The target is bacterial 3-dehydroquinate dehydratase 2.

Target sequence: MHVLVINGPNLNRLGKRQPEVYGSTTLADVEAMVARRADALGVGVSFIQSNHEGELIDAVHNAADHGWPVIINPGGFTHTSVALRDALAEIADGAGFVEVHISNVHAREPFRAHSYLSPIALGVIAGLGVRGYELALEFLADRER

Starting binder sequence: SRYVLIVILNKKKEDGKTIRGYIYVDDDGKEYIEISDKNPDKEFLKEFNKFVRKALKLFEEFVKENR

Structure prediction before any mutation:
């Protein structure tokens, strides 16, 4: 099993931007944590972060071509990118994806009404900070077994 | 606490309809659990309950680490 982890815009600034909201953990720290958990589960993992919508779409297409399940934190594209949602629809019909959010910006139920991705995701996790990536990985690993 | 949890699990059924399981934990720690199908299949229930237990455990740890 191989999982592609996709992080959208501004997540390259994790750990520097608004640590009182997002914490001090960097994106590199998240990737290391997820890679350690993947090793423990016997799962392959790769990572991409981009601020560019087209690069994220290309990454999704690459995952679709390989049959890889996806873990995605789409950043602000959660609420704005029909194009990214449409690319992910191909994943949703195949290996599936889990949507993850680090911050409490989804602390209120407007997330149910406003995420373009949540209706087609295998799962959505918001409110666990960076541990949401680990839960997403464990969920995907458990489904294969 | 000031922390909330949202977890959603979706399963596409053979008839094309989606069963959705939802858990929300509010800032008082109260849990709200909702399943969109009144007679969900046993496989979905097993998967949803397992996912919820793991999420709640991690949420409890997250709240402790950040208080």
């Amino acid at each position: 099993m191989h999982v592609l982890v996709i992080n959208g815009p501004n997540l390259n600034r994790l750990g520097k931007r608004q640590p009182e909201v997002y914490g001090s953990t960097t994106l590199a720290d998240v990737e290391a944590m997820v890679a350690r958990r993947a090793d423990a589960l016997g799962v392959g993992v790769s990572f991409i972060q981009s601020n560019h919508e087209g690069e994220l779409i290309d990454a999704v297409h690459n995952a679709a071509d390989h049959g890889w399940p996806v873990i995605i934190n789409p950043g602000g594209f959660t609420h704005t990118s029909v194009a990214l949602r449409d690319a992910l629809a191909e994943i949703a019909d195949g290996a599936g994806f889990v949507e993850v959010h680090i911050s409490n910006v989804h602390a209120r139920e407007p997330f149910r009404a406003h995420s373009y991705l949540s209706p087609i995701a295998l799962g959505v996790i918001a409110g666990l900070g960076v541990r949401g990536y680990e839960l997403a990985l464990e969920f995907l690993a458990d489904r294969e077994r | 606490s000031r922390y909330v949890l949202i977890v959603i699990l979706n399963k596409k059924k053979e008839d094309g309809k989606t069963i959705r399981g939802y858990i929300y934990v509010d800032d008082d720690g109260k849990e709200y659990i909702e399943i969109s199908d009144k007679n969900p299949d046993k496989e979905f229930l097993k998967e949803f309950n397992k996912f919820v237990r793991k999420a709640l455990k991690l949420f409890e740890e997250f709240v402790k680490e950040n208080r």

All structures and effects on binding described here are computational predictions, not measurements.

The first candidate, I8K, is predicted to improve binding and becomes the parent sequence. Lys8, in the binder's first strand, keeps the backbone hydrogen bond and packing that isoleucine makes with target Val124, and adds a hydrogen bond to target Ser118. Binder Arg20 also engages target Pro119, while binder Val4 and Tyr22 lose contacts. Lysine may suit this setting because it combines a nonpolar stem with a polar tip.

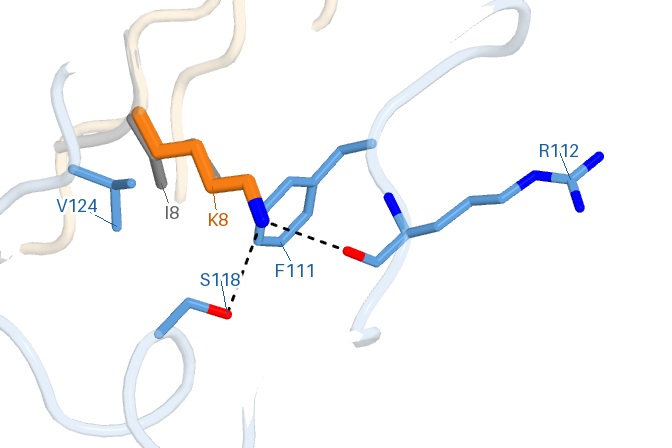
The I8K mutation, with the old side chain in gray, the new one in orange, and target Phe111, Arg112, Ser118 and Val124 in blue. The close-ups each come from a single predicted structure, whose polar contacts are dashed; a bond that most other predictions lack is treated as absent in the text.

Together, Y3Q, L5F, E47V and F51L are predicted to impair binding. On the binder's helix, Val47 still meets target Phe139 but cannot form the glutamate's salt bridge to target Arg143, and Leu51 keeps target Leu135 while losing Ile125 and Phe139. In the first strand, Phe5 reaches target Gly127 as well as Leu128. Binder loop position 3 has no stable partner in either form. The cost cannot be assigned to any one mutation.

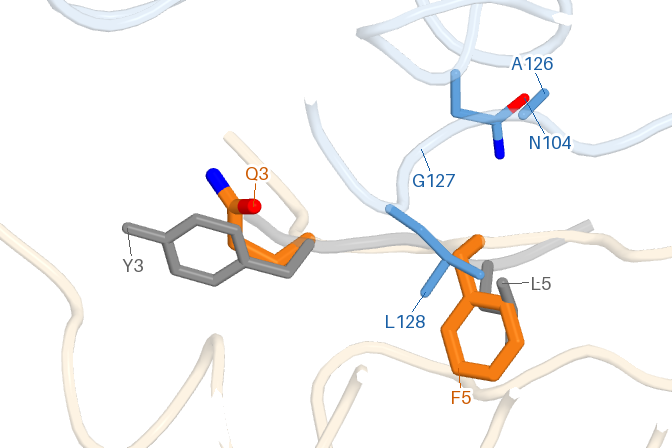
L5F and Y3Q, shown with target Asn104, Ala126, Gly127 and Leu128.

With E47D alone, the prediction is impaired binding. Binder Glu47 lies against target Phe139 and pairs with target Arg143, whereas aspartate holds neither contact. The charge is conserved, so the likely explanation is reach: aspartate is one methylene group shorter.

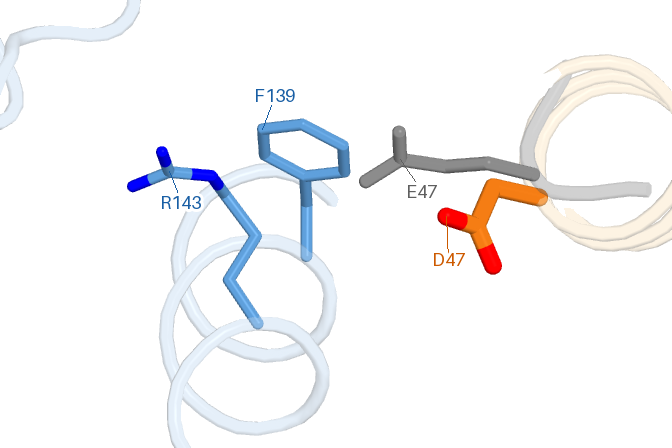
E47D, shown with target Phe139 and Arg143.

R20V, in the binder's second strand, is predicted to leave binding about the same and is not retained. Valine gives up the arginine's packing on target Pro119 and its hydrogen bond to that residue's backbone. Meanwhile, binder Lys8 bonds to the backbone of target Ser118, and binder Leu58 meets target Leu135. Either the proline contact contributes little or these gains offset its loss.

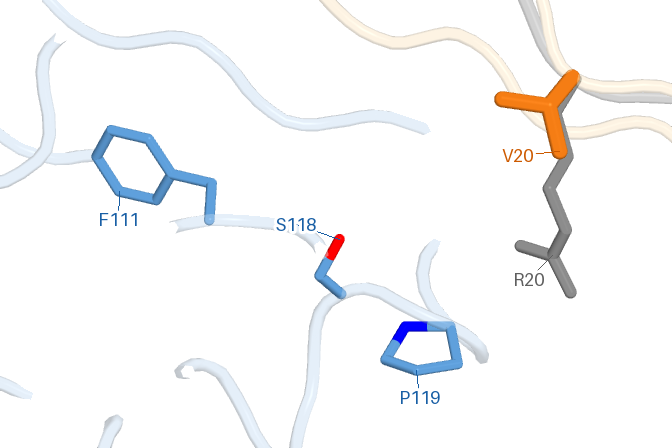
R20V, shown with target Phe111, Ser118 and Pro119.

The helix mutation F62L is predicted to impair binding. Binder Phe62 covers Leu128 and Gly129 in a target loop, but leucine reaches only Leu128. Glycine leaves the backbone exposed, and a broad aromatic ring probably covers such a surface better than a smaller, branched side chain.

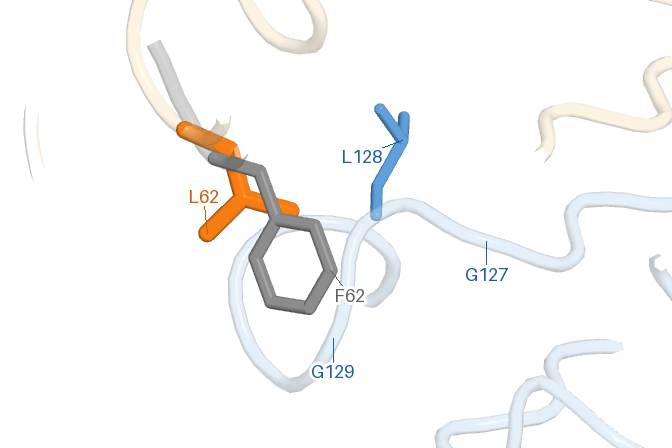
F62L, shown with target Gly127, Leu128 and Gly129.

A candidate carrying L5Q and V7L, both in the first strand, is predicted to impair binding severely. Binder position 5 trades its packing against target Leu128 for a backbone hydrogen bond with target Asn104, while position 7 only grazes the target before and after. The salt bridge from binder Glu47 to target Arg143 also disappears. Placing a polar amide at a hydrophobic contact is a plausible cause, although neither mutation is tested alone.

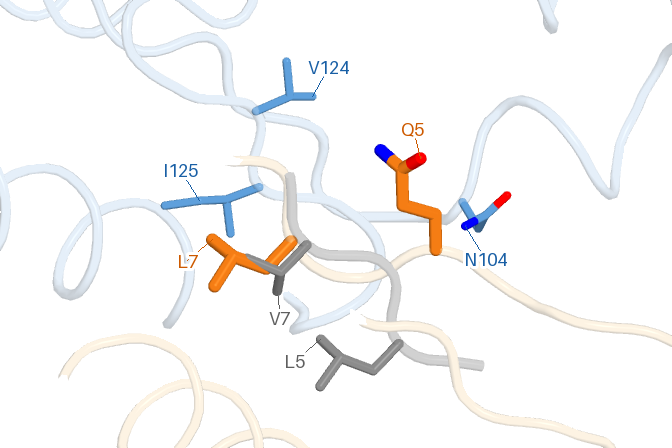
L5Q and V7L, with the old binder superposed on the new pose, beside target Asn104, Val124 and Ile125.

Further along that strand, L9S greatly impairs predicted binding. Binder Leu9 rests against target Phe139, whereas serine merely brushes target Ala121, Leu122 and Gly123. The binder shifts position, and its Glu47 separates from target Phe139 and Arg143. This suggests that the leucine is a hydrophobic anchor for which a small polar residue cannot substitute.

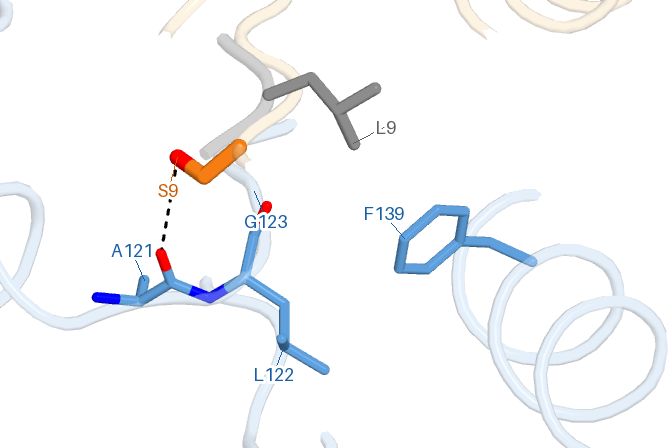
L9S, shown with target Ala121, Leu122, Gly123 and Phe139.

Combining F51Y and F59L in the helix is predicted to impair binding strongly. Binder Tyr51 keeps target Leu135 and Phe139 and gains a hydrogen bond to Asp142, but loses Ile125. Binder Leu59 still contacts target Leu128, though with a smaller side chain. Either the added hydroxyl at position 51 or the missing ring at position 59 could be responsible, and this candidate does not distinguish them.

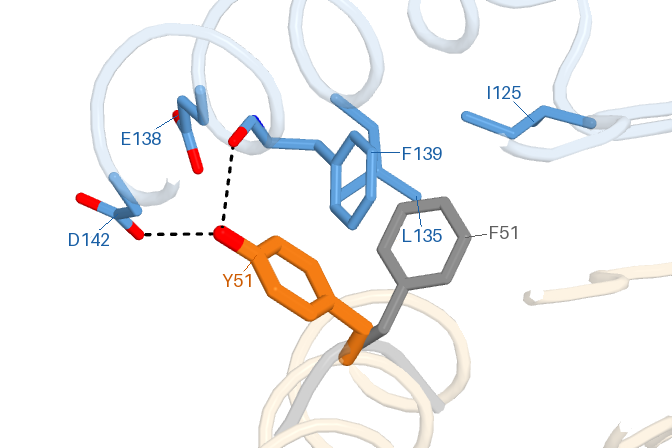
F51Y, shown with target Ile125, Leu135, Glu138, Phe139 and Asp142.

The pair I6Y and L56K is predicted to improve binding, and both enter the parent sequence. In the first strand, Tyr6 preserves the backbone hydrogen bond to target Ala126 and adds packing against target Arg112 and Val124. Binder Val4 also gains target Arg108. Position 56 of the binder's helix makes no lasting target contact as either residue, so the tyrosine's larger surface is the more obvious explanation, but its effect is not isolated.

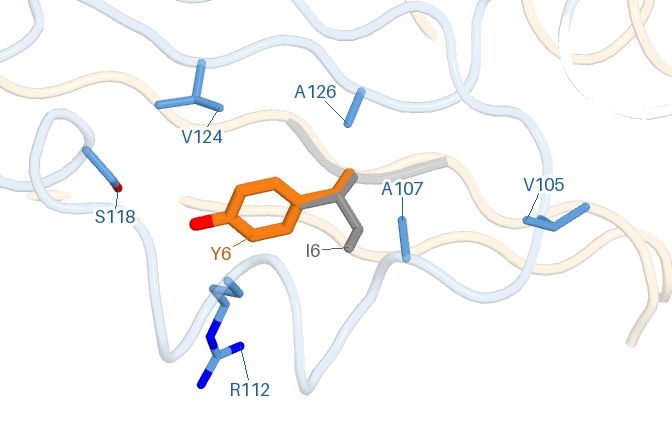
I6Y, shown with target residues including Arg112, Val124 and Ala126.

On its own, F59L is predicted to impair binding sharply. Both side chains contact target Leu128, and the losses lie elsewhere, between binder Val4 and target Arg108 and between binder Arg20 and target Pro119. These changes do not readily explain so large an effect. The ring may fill space that leucine cannot, and its removal could also account for the result with F51Y and F59L together.

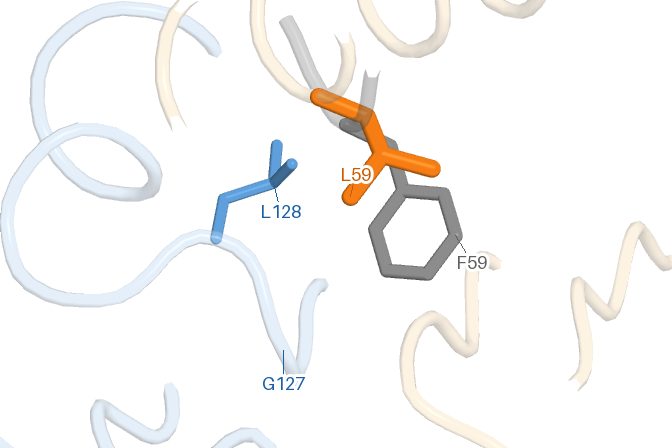
F59L, shown with target Gly127 and Leu128.

At the neighboring helix position, L58F leaves predicted binding essentially unchanged, and the parent sequence keeps leucine. Phenylalanine retains the contacts with target Leu128 and Leu135 and extends to Arg131 and Glu134. Leucine apparently covers the useful hydrophobic surface already, so touching more residues brings no clear benefit.

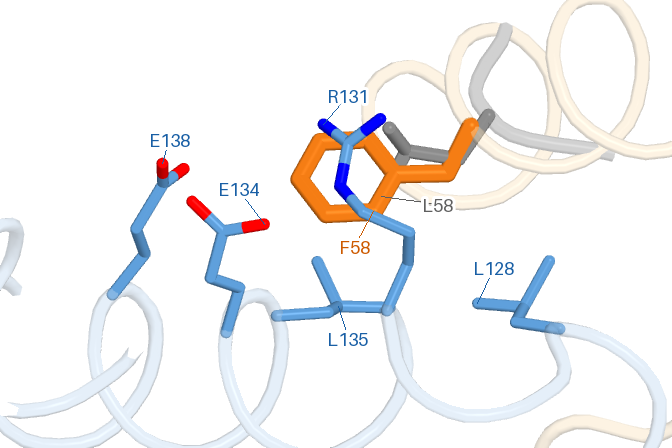
L58F, shown with target Leu128, Arg131, Glu134, Leu135 and Glu138.

Y3M is predicted to have little effect on binding and is not carried forward. In the current parent sequence, Tyr3 sits in a loop against target Asn104, which methionine only skims. Binder Val4 also loses target Arg108. Both contacts therefore seem peripheral.

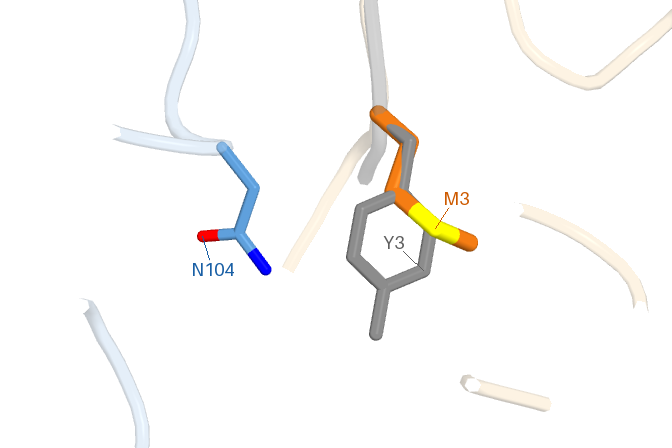
Y3M, shown with target Asn104.

For F59V, binding is predicted to be greatly impaired. The short valine scarcely reaches target Leu128, against which binder Phe59 packs. Binder Tyr6 also loses target Val124, and a new salt bridge from binder Glu65 to target Arg131 does not compensate. Taken with F59L, this suggests that position 59 needs the bulk or shape of a ring in addition to hydrophobicity.

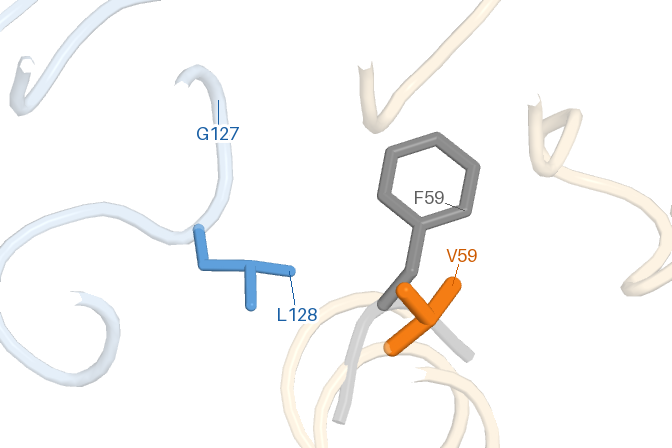
F59V, shown with target Gly127 and Leu128.

Introduced alone, F51L is predicted to improve binding and joins the parent sequence. Binder Leu51 remains against Leu135 and Phe139 on the target's helix but no longer reaches Ile125. No new contact explains the gain, though leucine may fit more easily between the two helices. The same mutation is part of the earlier unfavorable combination with Y3Q, L5F and E47V, which shows that a group's outcome need not apply to each member.

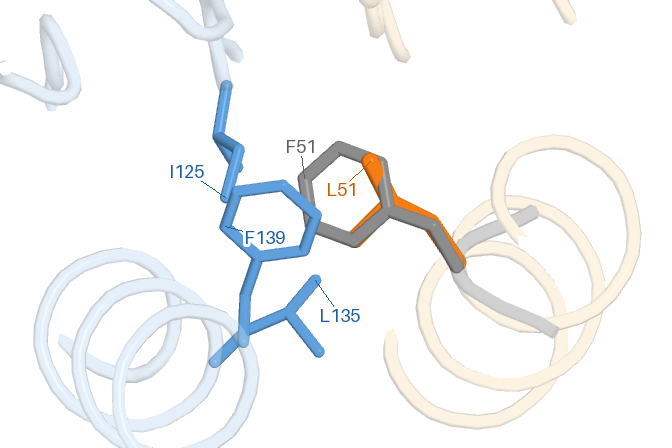
F51L, shown with target Ile125, Leu135 and Phe139.

The candidate with Y6I, I23A, Y24E and E47I is predicted to improve binding, and all four mutations are kept. The restored Ile6 holds the backbone bond to target Ala126 and lies against target Asn104 and His106, in place of the tyrosine's current partners, Phe111 and Val124. Binder Val4 also meets target Asn104. In the second strand, position 23 has no persistent target contact either way, and Glu24 gives up the tyrosine's contacts with target Arg108, Pro110 and Phe111. Binder Ile47 lacks the salt bridge to target Arg143 and only grazes Phe139. The contacts do not clearly explain the gain, but those lost at positions 24 and 47 appear dispensable in this combination.

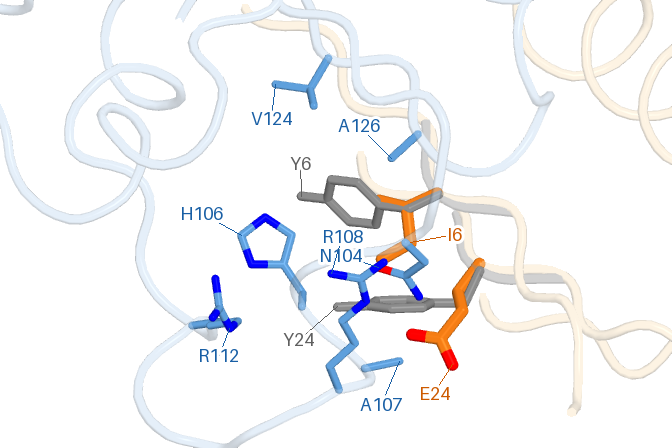
Y6I and Y24E, shown with target residues including Asn104, His106, Arg108, Val124 and Ala126.

The reversion K8I makes no appreciable difference to predicted binding, so lysine stays. Both residues pack against target Val124 and share a backbone hydrogen bond with it, although with isoleucine binder Arg20 leaves target Pro119. In this parent sequence, Lys8 already lacks its hydrogen bond to target Ser118, which may be why its earlier advantage is not seen.

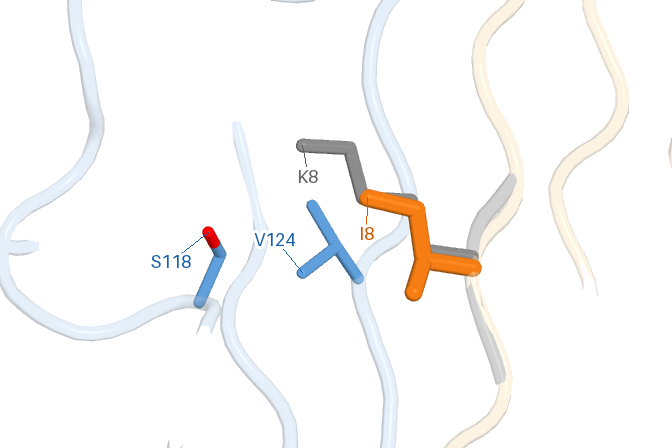
K8I, shown with target Ser118 and Val124.

L5K together with K54A is predicted to impair binding drastically. In the parent sequence, Leu5 covers target Leu128, and Lys54 lies along target Leu135 while forming salt bridges with target Glu138 and Asp142. The candidate cannot be placed reliably on the target, so its contacts are unknown. A charge at a hydrophobic contact, the removal of the salt bridges, or both could be the cause.

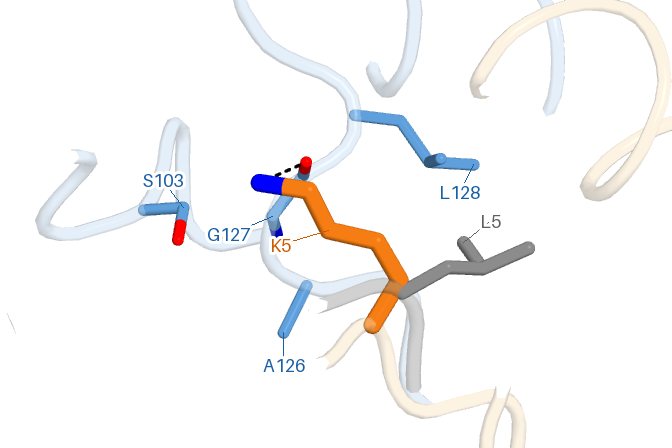
L5K, shown with target Ser103, Ala126, Gly127 and Leu128.

The best design overall is the parent sequence obtained with Y6I, I23A, Y24E and E47I. It differs from the start by I8K, I23A, Y24E, E47I, F51L and L56K, and is predicted to bind far better, with a confidently modelled interface.

Final binder sequence: SRYVLIVKLNKKKEDGKTIRGYAEVDDDGKEYIEISDKNPDKEFLKIFNKLVRKAKKLFEEFVKENR

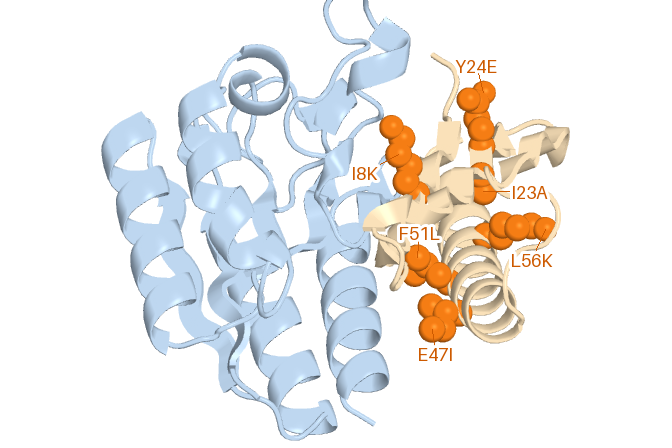
The final complex, with the target in pale blue, the binder in pale orange, and side chains that differ from the start as orange spheres.

The predictions favor a binder whose first strand pairs with the target's backbone, through positions 6, 8 and 10 to target Ala126, Val124 and Leu122. Binder Asn10 adds hydrogen bonds to the backbone of target Ser118 and Ala121. Position 6 accommodates isoleucine or tyrosine, and position 8 lysine or isoleucine, depending on context. Hydrophobic side chains appear to carry much of the remaining interface: binder Leu5, Leu58, Phe59 and Phe62 surround target Leu128, binder Leu9 and Leu51 meet target Phe139, and binder Leu51 and Leu58 cover target Leu135. Phenylalanine is favored at positions 59 and 62, whereas leucine is preferred at 51 and suffices at 58. Alongside these, binder Lys50, Lys54 and Glu61 complement the charges of target Asp142, Glu138 and Arg131, although none is tested alone.

The predictions argue against smaller aliphatic residues at binder positions 59 and 62, serine at 9 and, less certainly, polar or charged residues at 5. Aspartate at 47 is also disfavored, even though the best design does without a salt bridge there. Positions 3 and 20 appear more tolerant of change.